The target is a CBS domain-containing protein from Streptomyces.

Target sequence: MSRQRTAEGGEKGSEMKRRRVGAVMTGDVVRAHGGTSAAELTRWMAEFAINGVPVVDGDDMVIGVVSATDLERARRTGGSSPDRSARTLMSAPAHTVRADDSVVRAARLMSSYGVERLPVVDEEARLVGMLTRRDVLKLFARSDEEIREEVIDEVVLRTLWLNPAGVDVSVRDGVVTVAGFLESSGQAAALVRMTRRIDGVTAVVDRLTHRRAGPWRGPEWDATGDALPPRRPPDVM

Starting minibinder sequence: SRRRAFERELGEAMNALVSAKFDKIIMVAEEAGGDPEKIDVDKAQALFQGERDRHRPRNEGVEEKYASN

This is the structural model for those sequences.
Amino acid sequence: MSRQRTAEGGEKGSEMKRRRVGAVMTGDVVRAHGGTSAAELTRWMAEFAINGVPVVDGDDMVIGVVSATDLERARRTGGSSPDRSARTLMSAPAHTVRADDSVVRAARLMSSYGVERLPVVDEEARLVGMLTRRDVLKLFARSDEEIREEVIDEVVLRTLWLNPAGVDVSVRDGVVTVAGFLESSGQAAALVRMTRRIDGVTAVVDRLTHRRAGPWRGPEWDATGDALPPRRPPDVM
Amino acid sequence: SRRRAFERELGEAMNALVSAKFDKIIMVAEEAGGDPEKIDVDKAQALFQGERDRHRPRNEGVEEKYASN
């Protein structure tokens, strides 16, 4: 019983550890101070591809959050005052969580406060990370590596009988990029089509190239290329 | 650039799907009474698949728009 919980059957224990904010949060967080300008915040959001910046004081204690929505609203309604600062633009007080909080509790707080993100703080209220809705999903969705492995094993190897060294598969946030050189356009189309149907795949970026299919098709292929049963695959080259 | 436009539109479609999946997490968490040990992860993943299927036409539209020139 206890051996199964600690060593071999400890999958439930490991899942509990992964259900903490600290396991999924972003730890390298761009942060602003009260005097940080709207122009700086706008540039940082574009540069780092983020849409919310925590605001901290001189002790790194979180005092608010500026969102891209806050910046856009200020630009549209407040005129063109480039001197507006994070302190005047921010939502305050910030709603925060701890790294040892459950991700479920953090998700419920996001929902109840209507916020997309929560600064993560230590017991002295100092910034240690940021948690977003996308981070929460990491615990409940298939991992990108699991998706990648299934594409390779089920589509590339098992179904299409391709050499996996000739197909580069990468996955980021459920978006699968496939690249490589294939024998035919039919193989490339099949790879993309079948990959799109794998659980967890949200989109496929097709970077495949192929030798142009010759006009010759064996008597075992019809004009659509997909009506014949897989009894006689194309001849080996 | 065309590549940057594709990345932006795919990102927007992904954000919409992320929000839909997040709503399913909240639903499953409420069914568990907020107890992380009672969360039905398999159910959450099945609901994610349902949201992916609902969003598939939009995602395919973005992919097709930028597929080859």

All structures and binding effects described here are computed predictions, and none is an experimental measurement.

What E63Y does, in the prediction, is boost binding over the starting design. In the binder's second helix, E63 forms a salt bridge with target R196, rests against A203 and hydrogen-bonds to the backbone of V204. Y63 exchanges these contacts for packing against target V205. Nearby, binder Q49 gains a hydrogen bond to the backbone of target G200. Binder R56 bonds to the backbones of target R196 and V201, replacing binder R52 at the latter, and no longer sits close to the like charge of target R197. The benefit may come from the aromatic ring covering a nonpolar side chain, from the rearranged polar contacts, or from both. This mutant becomes the running best.

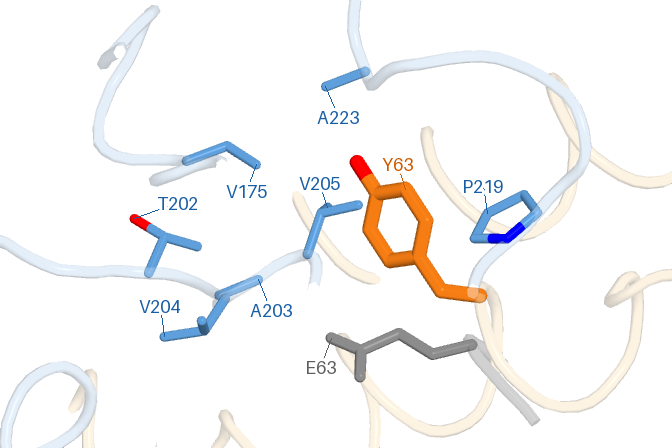
E63Y near target A203, V204 and V205, with the old side chain in gray, the new one in orange and target residues in blue. Throughout, dashed lines are the polar contacts of just the one model drawn; the text counts only contacts that most of the models share.

Taken alone, the I26N mutant is predicted to bind the target less tightly than the running best. I26, in the binder's first helix, lies against target A107 and S111. N26 instead hydrogen-bonds to S111, and binder S19 gains a hydrogen bond to target R133. These bonds apparently do not repay the lost packing, perhaps because an amide must shed water to occupy a site that suits a nonpolar group. I26 is kept.

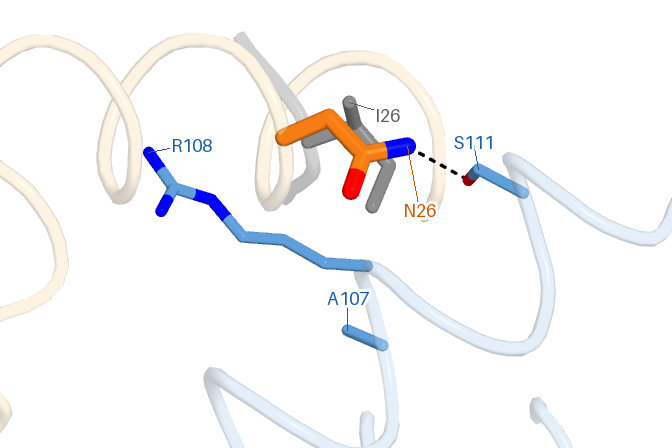
I26N with target A107, R108 and S111.

Q45Y is flagged by the prediction as probably looser than the running best. Q45, in the binder's second helix, hydrogen-bonds to the backbone of target F140, whereas Y45 packs against that residue without the bond. A glutamine amide reaching the backbone seems to be worth more here than added aromatic surface, and the mutation is dropped.

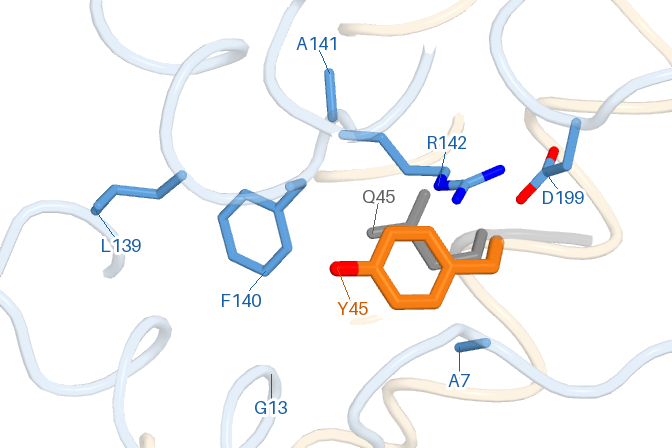
Q45Y with target L139, F140, A141 and R142.

With I25L, the modelled association of binder and target improves greatly. In the binder's first helix, I25 contacts target V136, L137 and F140, while L25 contacts only L137 and F140, so the contacts alone do not explain the gain. Leucine branches farther from the backbone and generally suits a helix better than isoleucine, which may let it sit more comfortably on this hydrophobic patch. The running best is now E63Y/I25L.

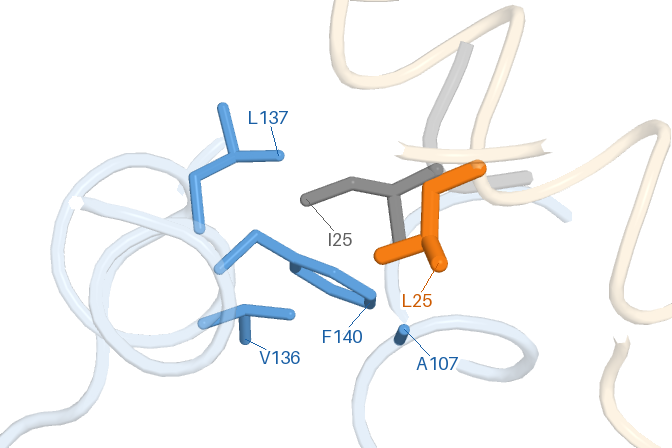
I25L with target V136, L137 and F140.

The computed effect of K21W is to reduce binding. At this first-helix position, both lysine and tryptophan lie against target L137. Elsewhere, however, binder F22 loses its contact with target V136, and binder V41 loses its contact with target F140. The rigid indole may disturb neighboring packing that a slender, flexible lysine leaves intact. K21 stays.

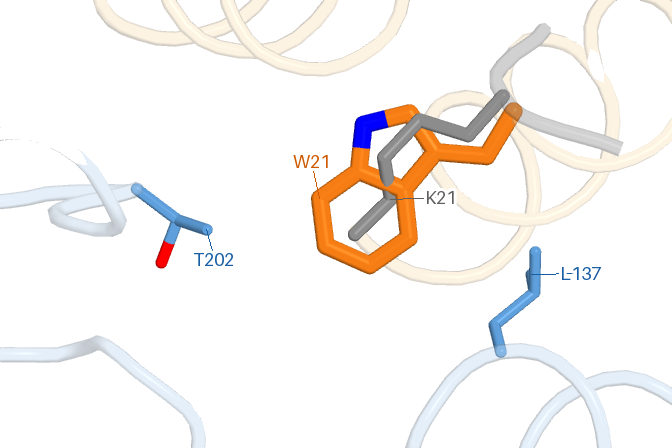
K21W with target L137 and T202.

Taken as a pair, I26Y/E60K is expected to make binding far weaker than in the running best. Binder Y26 keeps the contact with target S111 but trades A107 for R108. In the second helix, binder E60 forms a salt bridge with target R196, packs against A203 and hydrogen-bonds to the V204 backbone, whereas K60 only grazes target R197. The binder shifts on the target: its K21 gains a salt bridge with target D199, but its R52 approaches the like charge of target R142, and its R56 loses the bond to the target R196 backbone. Charge reversal beside target arginines and extra bulk at position 26 are both plausible costs, which this mutant cannot separate. Neither mutation is retained.

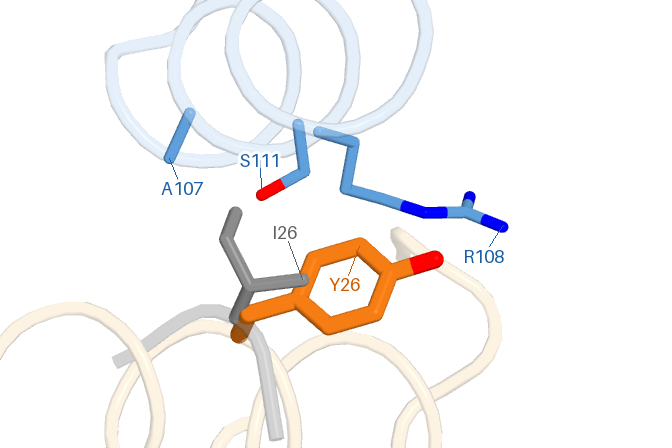
I26Y with target A107, R108 and S111.

R3L comes out as probably indistinguishable from the running best in predicted binding. Neither arginine nor leucine makes a persistent target contact from this site at the start of the binder's first helix, which fits the lack of effect. R3 remains.

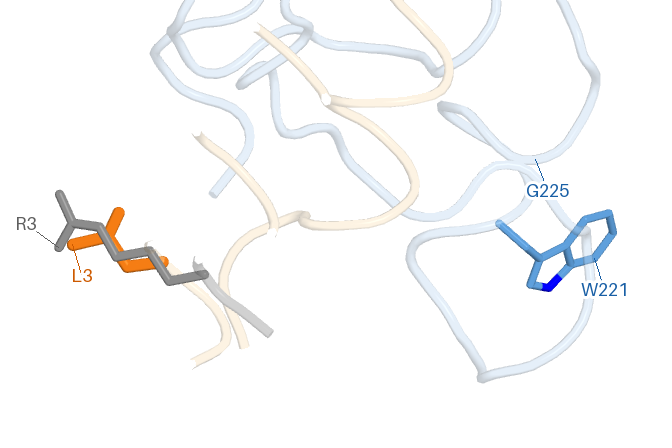
R3L with target W221 and G225.

With A67S, the computed association seems to hold. Position 67 lies near the end of the binder's second helix, and neither residue engages the target consistently in this comparison. The added hydroxyl finds no lasting partner there, and alanine is kept.

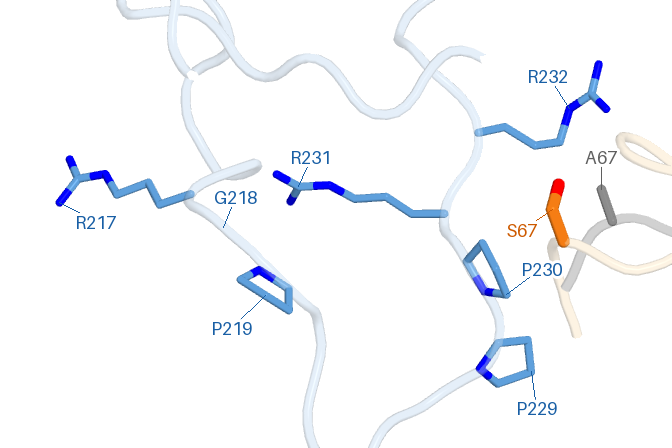
A67S with target R217, G218 and P219.

What R2K does, essentially, is leave predicted binding as it was. The mutation preserves the positive charge near the binder's N terminus, where neither side chain settles on the target. Binder R56 comes near the like charge of target R196, with no evident penalty. The running best is unchanged.

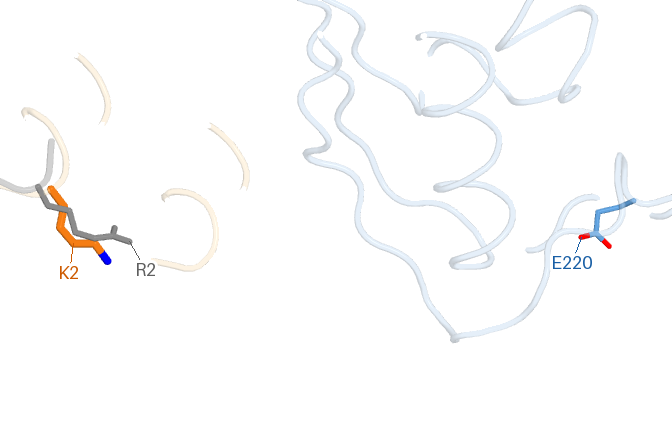
R2K with target E220.

On its own, the F6Y mutant is modelled as binding less tightly than the running best. Neither ring holds a stable target contact from this first-helix position in this comparison, yet the binder's placement shifts when the hydroxyl is added. Local contacts do not account for the loss. F6 is retained.

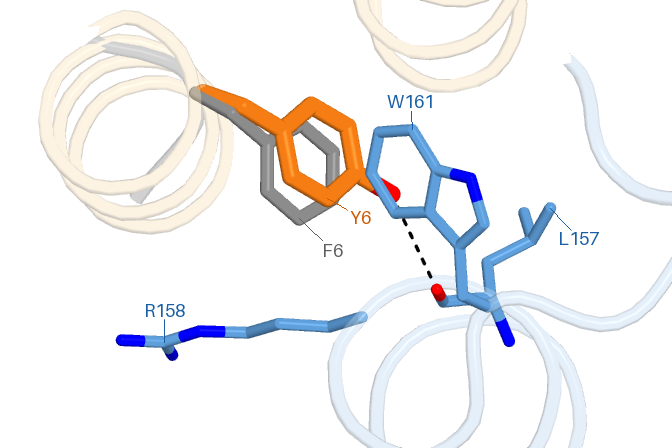
F6Y with target L157, R158 and W161, the old binder superimposed on the new pose.

E37T registers as probably level with the running best in computed binding. In the loop between the binder's helices, E37 uses its backbone to hydrogen-bond to target K17, while T37 merely brushes target R19. That bond appears to contribute little in this setting, and the mutation is not carried forward.

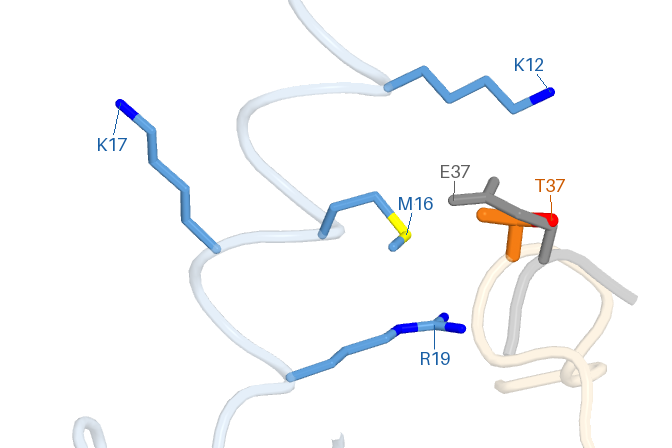
E37T with target M16, K17 and R19.

With N15M, the predicted association deteriorates. N15, in the binder's first helix, hydrogen-bonds to target R134. Methionine lacks the amide that can make such a bond, and M15 instead lies against target E116, with the binder docked differently. This suggests that the polar contact helps set the binder's position on the target. N15 is kept.

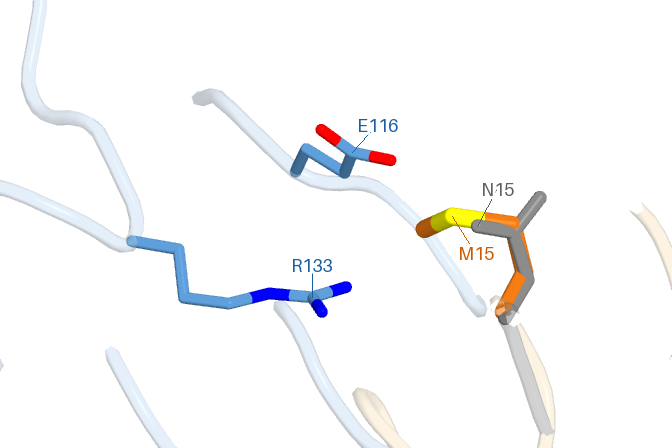
N15M with target E116 and R133, the old binder superimposed on the new pose.

What A29I/R52I does is strengthen modelled binding. In the first helix, binder A29 scarcely reaches target V104, whereas I29 packs against both V104 and R108. In the second helix, binder R52 forms a salt bridge with target D199 and rests on G200; I52 gives up the bridge and lies across G200 and T202. Binder L10 and F48 also gain contacts with target A223 and A141, respectively, while binder V41 loses target F140. Added nonpolar packing plausibly outweighs the lost charge pair, although neither mutation can be credited separately. Both are kept, making the running best E63Y/I25L/A29I/R52I.

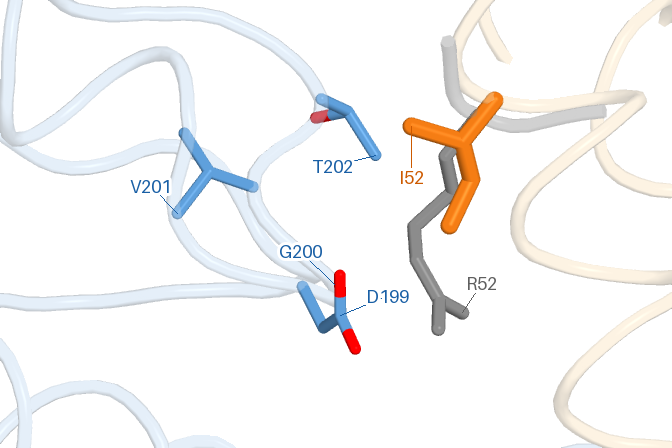
R52I with target D199, G200, V201 and T202.

Taken alone, the I26V mutant may well bind as tightly as the running best, according to the prediction. The shorter side chain keeps target S111 but no longer reaches A107, and binder L10 loses target A223. Since valine is tolerated where asparagine is not, nonpolar character may matter more at position 26 than the A107 contact itself, though the two mutants have different backgrounds. I26 stays.

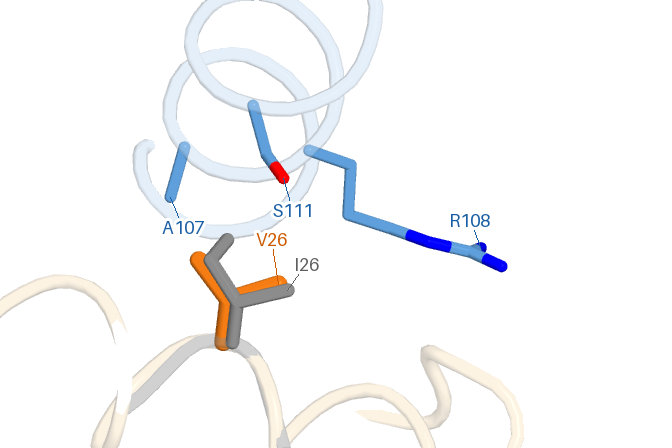
I26V with target A107, R108 and S111.

R3H is flagged as probably no different from the running best in expected affinity. In this background, binder R3 does engage the target, lying against W221 and hydrogen-bonding to the backbone of G225. H3 maintains neither contact, and binder F6 and Y63 lose target W221 and P219, respectively. As with R3L, the outcome suggests that position 3 matters little, and these contacts with the target's C-terminal loop seem dispensable. R3H is not adopted.

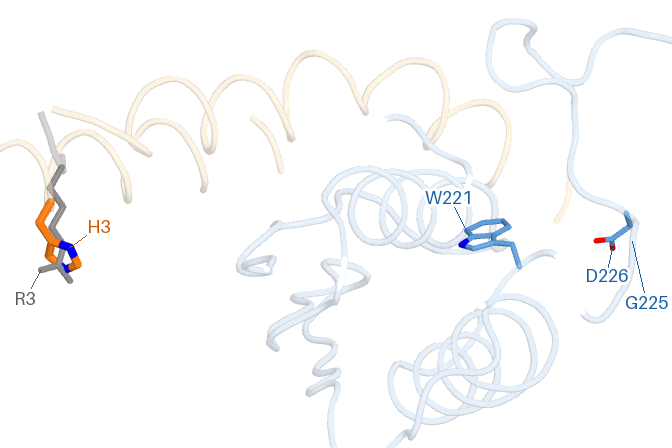
R3H with target W221, G225 and D226.

The best design overall is E63Y/I25L/A29I/R52I. It is predicted to bind far better than the starting design, and its interface is modelled with confidence.

Final sequence: SRRRAFERELGEAMNALVSAKFDKLIMVIEEAGGDPEKIDVDKAQALFQGEIDRHRPRNEGVYEKYASN

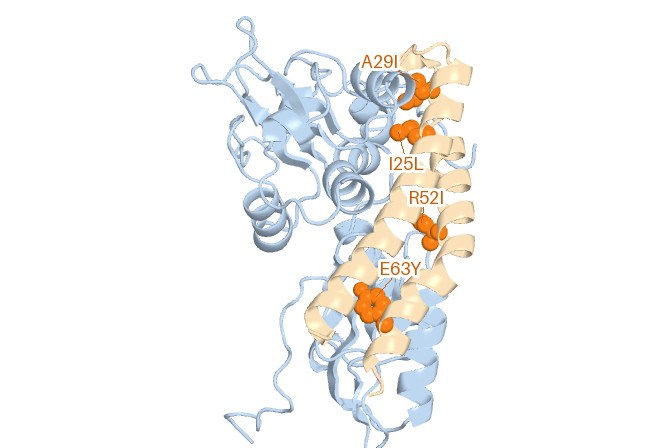
The final complex, with the target in pale blue, the binder in pale orange and the side chains that differ from the start as orange spheres.

The predictions favor a binder whose first helix covers the target's helical surface with nonpolar side chains of well-matched size. Binder V18, F22 and L25, joined by F48 from the second helix, cluster around target L137 and its neighbors, with leucine strongly preferred to isoleucine at 25. The roles of V18, F22 and F48 are inferred from contacts only. Binder position 26 suits isoleucine or valine against target S111. Isoleucines at binder positions 29 and 52 are favored as a pair, facing target V104 and R108 on one side and G200 and T202 on the other. Tyrosine is preferred to glutamate at 63, over the target strand bearing V205.

Around this packing, the predictions favor keeping the amides of binder N15 and Q45, which bond to target R134 and the F140 backbone. Binder R56 and E60 engage target R196 and the nearby backbone, though the only test of the acid at 60 is a double mutant. The changes to avoid are tryptophan at 21, asparagine at 26, methionine at 15, tyrosine at 6 or 45, and the I26Y/E60K combination. The mutations tried at binder positions 2, 3, 37 and 67 make little predicted difference.